# Shaping a minibinder against a winged helix protein

A tryptophan sat in one helix of the target site, presenting a broad aromatic face among hydrophobic side chains and glutamines. The target was a winged helix DNA-binding protein from Bacillales, possibly a single domain of it, and the binder was a 72-residue minibinder.

Target sequence: MDSNSQRSQTKAVLTSFREMHKLFRKWGLEVISKSDLTMPQFWILQVIQAGVTMPQKTLVEHLQFSKSTLSTSIEGLVSAGLIERSIPENNRREVQLKLTAKGEQQVQQIFEDPSGLFQRMNRALKKLSPEKIESLLSIQEELYELLLEE

Starting binder: SSKKKNLKILKKFIKNSKKSKEFSKALTYALSAVLEAAEEGGEDAVSDEQLEKAIWAAIFFYFVFGDEEENQ

Backbone model:
Amino acid sequence: MDSNSQRSQTKAVLTSFREMHKLFRKWGLEVISKSDLTMPQFWILQVIQAGVTMPQKTLVEHLQFSKSTLSTSIEGLVSAGLIERSIPENNRREVQLKLTAKGEQQVQQIFEDPSGLFQRMNRALKKLSPEKIESLLSIQEELYELLLEE
Amino acid sequence: SSKKKNLKILKKFIKNSKKSKEFSKALTYALSAVLEAAEEGGEDAVSDEQLEKAIWAAIFFYFVFGDEEENQ
């Protein structure tokens, strides 16, 4: 195998990863665009959903958006009944944010959307044999480990 | 077993998200809190559903907001 063939394989693999990533991003954005949520609101829901409860100050300190955008977005989510505020029993100055039942349902509908990433991937994987899926995972894991080595 | 697999996945996402920009720090905080609760509070402290929600949030975060990786 000469160096031109190896360089061609390297380009093909990196291109394949990039194209897959573009496809996954496209499907994620399509699901968001169907919602009545702004992008900051969607981001806030995803972060709160991951953590059960979330101090409001943590969102303000670590988000890319301005404080006014975050405040407006949080108020919109509270007004829509998707999140709720609470003050911890120990009377801290920290407001906590948590998904309501309605908020949990909104996030669940995103996961279950037939046009979304999860359902599209699920349908595609059903068309592959279990052996091919296992091989894909094994090859990716081995490549990942090789890339981490010095 | 299912919980163990989800914990392994979650640890991997947390490790990778710590290397990204400040944009992902809130997500890292949330994922770390879930992992800590799952490891310190025993098997029933965090449900499989909560672990799956955390993993899926991380997946969506990386694919939807991941273009921040190009801004070094």

Every structure and every effect on binding described here came from a predictive model's assessment of the interface, and none was measured.

The binder approached that tryptophan, W43, and its surroundings mainly through helices 2 and 3. Each candidate was made from the template, meaning the best design up to that point, and compared with it.

## 1. F63->E

The binder's F63, in helix 3, rested against the target's H21, F24 and L117. The predicted effect of F63->E on binding was a probable wash, so the template stayed.

The glutamate hydrogen-bonded to H21 and still touched F24, but gave up L117. A polar interaction apparently made up for the lost aromatic surface.

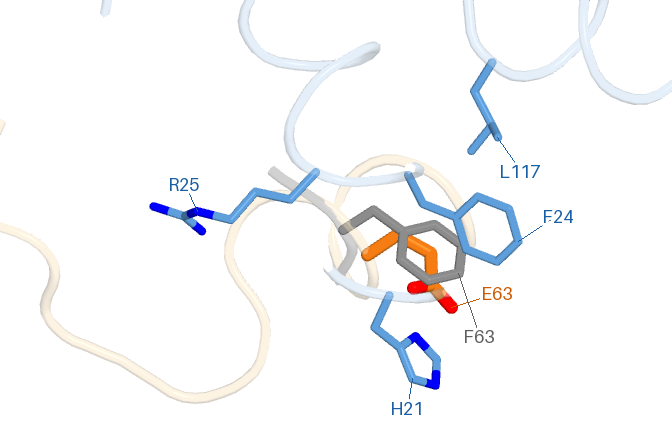
F63->E near the target's H21, F24, R25 and L117, with the old side chain gray, the new one orange and target residues blue. In every panel, a dashed line is a polar contact in that particular model; a bond that most other predictions lack is treated as absent in the text.

## 2. A57->E

The binder's A57, in helix 3, lay against the target's A50. In terms of predicted binding, A57->E made the binder inferior to the template, and it was dropped.

The model could not place this candidate reliably. A long, charged side chain plausibly did not fit where the two helices came close.

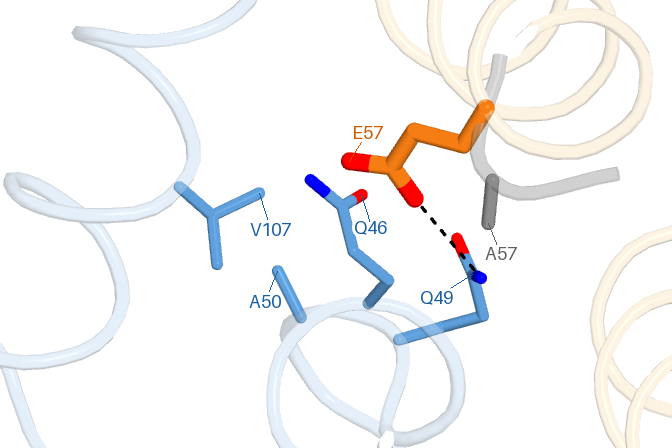
A57->E with the target's Q46, Q49, A50 and V107.

## 3. Y29->L and A54->Y

The binder's Y29, in helix 2, covered the target's M54, P55 and T58, while its A54, in helix 3, met the target's A50. For the variant with Y29->L and A54->Y, predicted affinity declined, and the template was retained.

No dependable pose emerged. Losing the ring at 29, crowding position 54, or both could have been responsible.

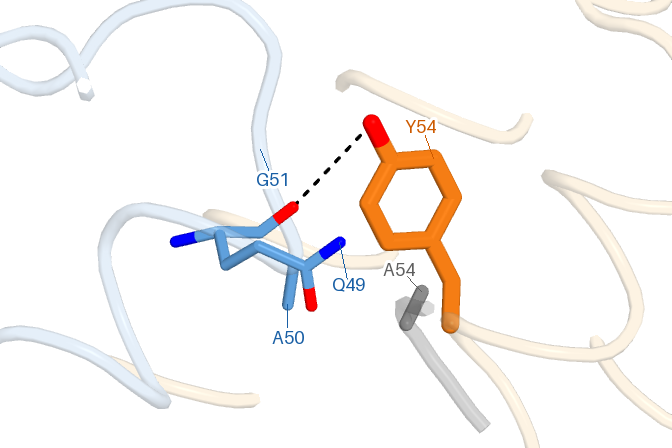
A54->Y with the target's Q49, A50 and G51.

## 4. W56->L and V64->L

In the binder's helix 3, W56 leaned on the target's F111 and F118. V64 touched the target's G28 and L29 and made a backbone hydrogen bond to R25. With W56->L and V64->L, predicted binding came out about equal to the template's, and neither was kept.

The pose was uncertain, so this tie was weak evidence that leucine could serve at either position.

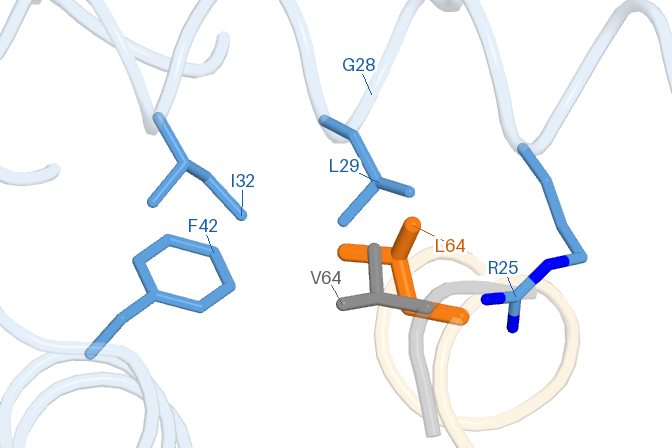
V64->L with the target's R25, G28, L29, I32 and F42.

## 5. F23->L and A30->V

The binder's loop residue F23 touched the target's W43 and Q64, and its A30, in helix 2, touched the target's A50. For F23->L with A30->V, the prediction was a probable wash, leaving the template unchanged.

The leucine made no lasting contact. The valine kept A50 and reached the target's M54, but the binder's V34 and A54 lost their contacts. Small gains and losses may have cancelled.

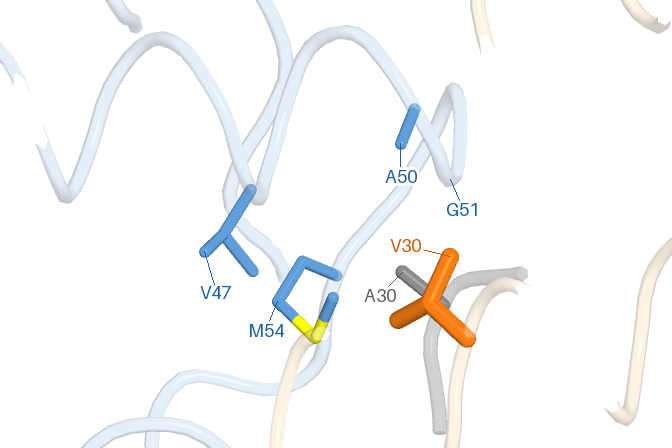
A30->V with the target's V47, A50, G51 and M54.

## 6. L27->D and K53->N

The binder's L27, in helix 2, only grazed the target's V47 and A50. Its K53, in helix 3, lay along the target's Q49 and made a backbone hydrogen bond to it. Together, L27->D and K53->N presumably made the binder inferior to the template in modelled binding, and both were discarded.

The pose was unreliable. Aspartate may have been costly in hydrophobic surroundings, or asparagine too short to replace the lysine.

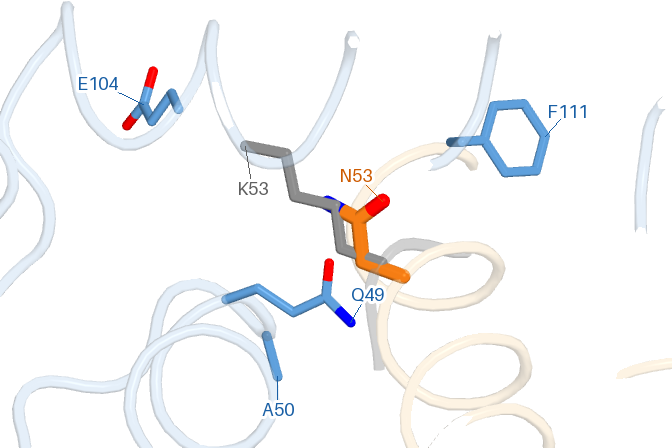
K53->N with the target's Q49, A50, E104 and F111.

## 7. A54->S and A57->S

The binder's A54 and A57, about a turn apart in helix 3, both faced the target's A50. For the variant with A54->S and A57->S, predicted affinity improved, and it became the template.

Both serines stayed against A50. S54 hydrogen-bonded to its backbone and S57 to the target's Q46, which the binder's F60 now also touched. Serine probably added polar bonding while remaining small enough for a space that had disfavored glutamate at 57. Neither serine was tested alone.

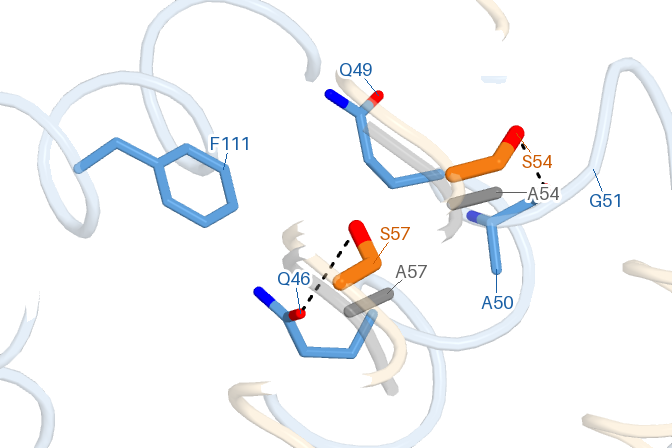
A54->S and A57->S with the target's Q46, Q49, A50, G51 and F111.

## 8. A26->P

The binder's A26, near the start of helix 2, touched the target's W43. With A26->P, predicted binding came out stronger than for the template, and the mutation was carried forward.

The proline kept W43 and added the target's L59 and H62, although the binder's V64 lost the target's L29. Proline is often tolerated in a helix's first turn, and its compact ring likely filled this hollow while stiffening the backbone.

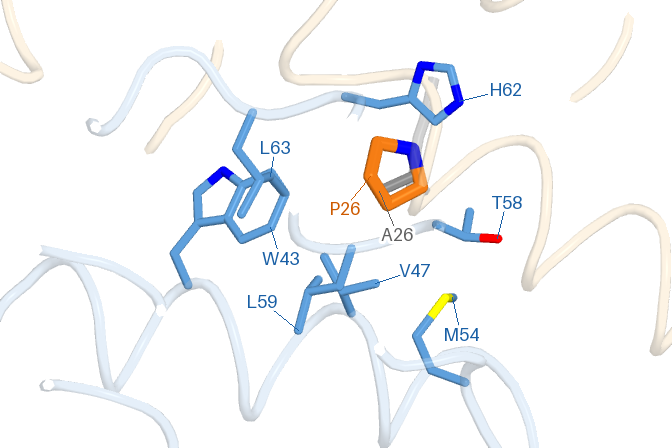
A26->P with the target's W43, V47, L59, H62 and neighboring residues.

## 9. A33->Q and F61->I

The binder's A33, in helix 2, had no consistent partner, while its F61, in helix 3, lay against the target's W43 and V47. A33->Q with F61->I was a probable improvement in predicted binding, and this candidate became the template.

The glutamine touched the target's V52 and hydrogen-bonded to the backbone of V52 and T53. The isoleucine kept W43 and V47 and added Q46. An amide suited to exposed loop backbone, a snugger hydrophobic fit, or both could explain the gain.

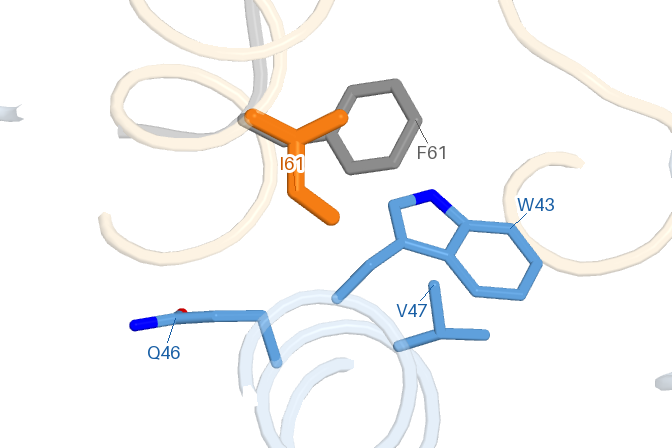
F61->I with the target's W43, Q46 and V47.

## 10. D48->I and E68->M

The binder's D48, in helix 3, made no stable contact, and its loop residue E68 touched the target's Q64. In modelled binding, D48->I with E68->M left the binder on par with the template, so neither was adopted.

The isoleucine also found no partner. The methionine touched the target's Q64 and F65 and made a backbone hydrogen bond to H62. Meanwhile the binder's I59 and F60 lost the target's F118, perhaps offsetting those gains.

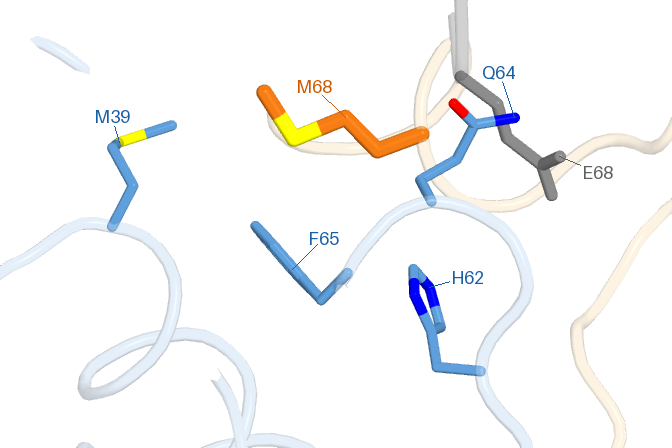
E68->M with the target's M39, H62, Q64 and F65.

## 11. A30->R and F63->Y

The binder's A30 sat against the target's A50, and its F63 against the target's H21 and F24. For the variant with A30->R and F63->Y, predicted affinity declined, and the template stood.

The tyrosine kept the same partners. The arginine hydrogen-bonded to the backbone of the target's I48, A50 and V52, but the binder's Q33 lost its bond to V52 and V34 left the target's G51. The long side chain may have displaced useful neighbors, though the tyrosine could not be cleared.

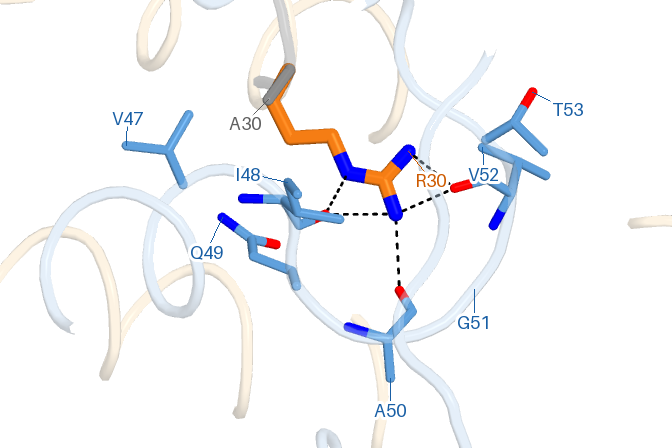
A30->R with the target's I48, Q49, A50, V52 and neighboring residues.

## 12. L31->E and F65->Y

The binder's L31, in helix 2, brushed the target's A50. The binder's F65, in helix 3, nestled among the target's M39, F42, W43 and its own F65. With L31->E and F65->Y, predicted binding came out weaker than for the template, and both were dropped.

The glutamate remained marginal. The tyrosine formed hydrogen bonds involving the backbone at the target's M39 and W43, and another with Q64, but lost F42. Its hydroxyl may have suited this hydrophobic pocket poorly, or the charge at 31 may have unsettled the binder's fold.

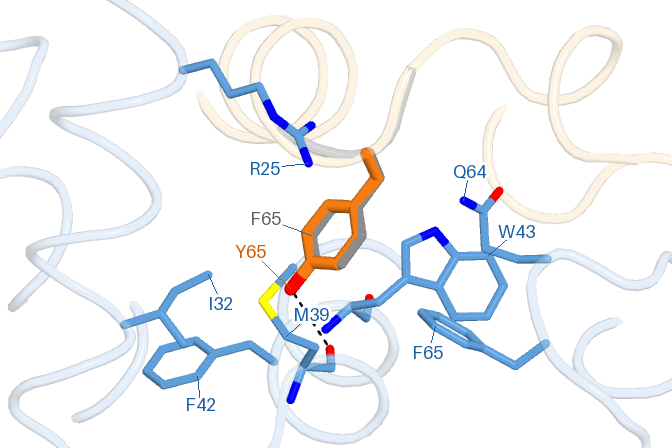
F65->Y with the target's M39, F42, W43, Q64 and F65.

## 13. S54->T and F60->I

The binder's S54 hydrogen-bonded to the backbone of the target's A50, and its F60, in helix 3, spanned the target's G28, I32, Q46, I110 and F118. The forecast for S54->T with F60->I was a probable wash in binding, and the template remained.

Threonine preserved the hydrogen bond. Isoleucine kept Q46 and traded the other partners for the target's F42 and L117, suggesting that this patch accepted more than one hydrophobic shape.

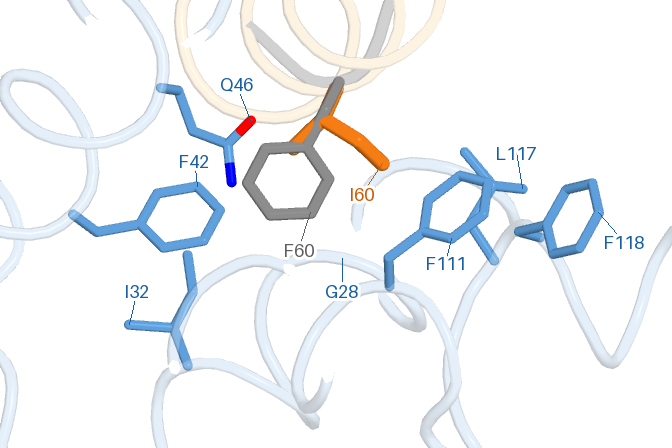
F60->I with the target's G28, I32, F42, Q46, L117 and F118.

## 14. P26->L

The binder's P26 fitted against the target's W43, L59 and H62. In terms of predicted binding, P26->L made the binder far inferior to the template, so proline stayed.

Leucine kept those partners and added the target's V47, M54 and T58. However, the binder's Y29 lost the target's P55, and Q33 lost both its contact and its hydrogen bond with V52. The bulkier residue probably pushed helix 2 out of place, so touching more of the target did not help.

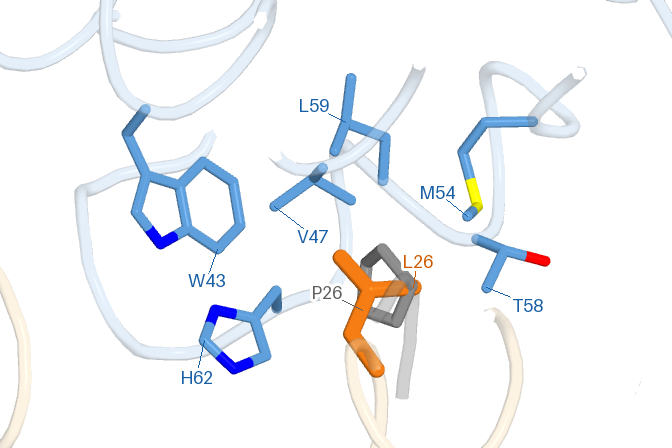
P26->L with the target's W43, V47, M54, T58, L59 and H62.

## 15. Q50->R

The binder's Q50, in helix 3, hydrogen-bonded to the backbone of the target's Q49 and G51. For the Q50->R variant, predicted affinity held steady, and the template was unchanged.

Arginine made the same bonds. The position seemed to call for a long hydrogen-bond donor, with no evident benefit from charge.

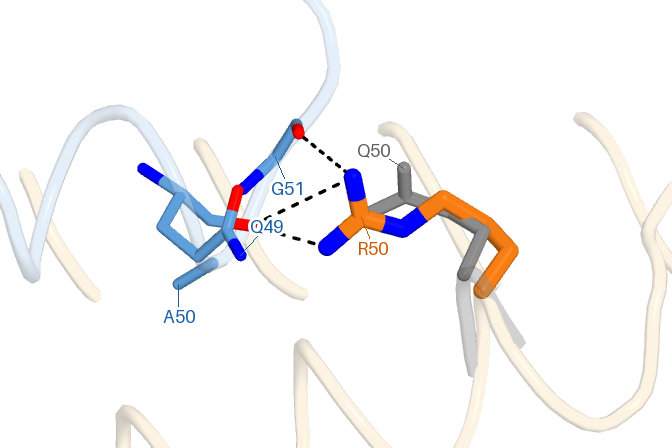
Q50->R with the target's Q49, A50 and G51.

## 16. A30->Y

The binder's A30 still rested on the target's A50. With A30->Y, predicted binding came out far weaker than for the template, and the mutation was rejected.

The tyrosine left A50 for the target's V47 and M54, and the binder's Q33 lost its hold on the V52 and T53 backbone. Taken with the valine and arginine candidates, this suggested room for a small side chain at 30, with larger ones keeping Q33 from the loop.

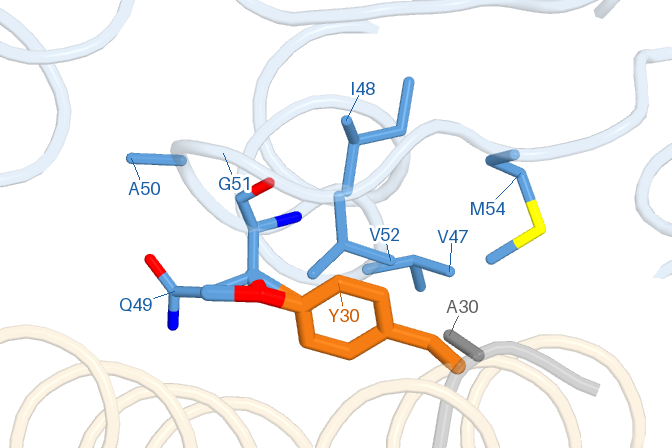
A30->Y with the target's V47, A50, V52, M54 and neighboring residues.

## 17. Q72->R

The binder's C-terminal Q72 had no regular contact with the target. Q72->R was a probable wash in predicted binding, and it was not kept.

The arginine found no steady partner either, as might be expected at a loose chain end.

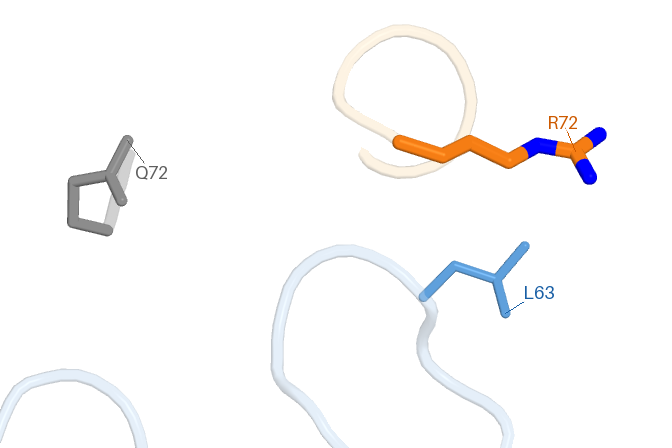
Q72->R near the target's L63, with the old binder laid onto the new pose.

## The resulting design

The best design was candidate 9, carrying A26->P, A33->Q, A54->S, A57->S and F61->I. Its predicted binding was far better than the starting binder's, and its interface was modelled with confidence.

Final binder: SSKKKNLKILKKFIKNSKKSKEFSKPLTYALSQVLEAAEEGGEDAVSDEQLEKSIWSAIFIYFVFGDEEENQ

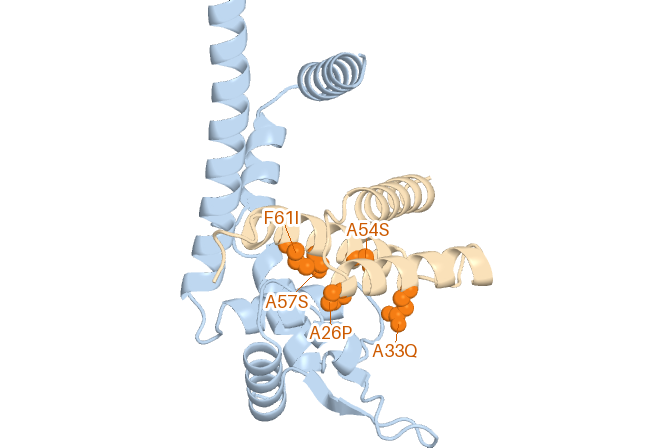
The final complex, with the target pale blue, the binder pale orange and side chains that differ from the start as orange spheres.

## What this target wanted from a binder

The predictions favored hydrophobic side chains around the target's W43: a compact proline at binder position 26, with isoleucine at 61 and phenylalanine at 65 in the best design. The binder's Y29 covered the target's M54, P55 and T58, while W56 and F60 met the patch around the target's F118. Binder position 60 appeared to tolerate isoleucine, and 63 even accepted glutamate.

Near the target's A50, the predictions favored small residues: alanine at binder position 30, serine or threonine at 54, and serine at 57. Longer donors, glutamine at 33 and glutamine or arginine at 50, reached the target's backbone from Q49 to T53.

The clearest things to avoid were leucine at binder position 26, tyrosine at 30 and glutamate at 57, each predicted to weaken binding on its own. Arginine at 30, tyrosine at 54 or 65, and acidic residues at 27 or 31 were suspect, but appeared only in paired mutations. Overall, the predictions favored close fits that left neighboring hydrogen bonds intact.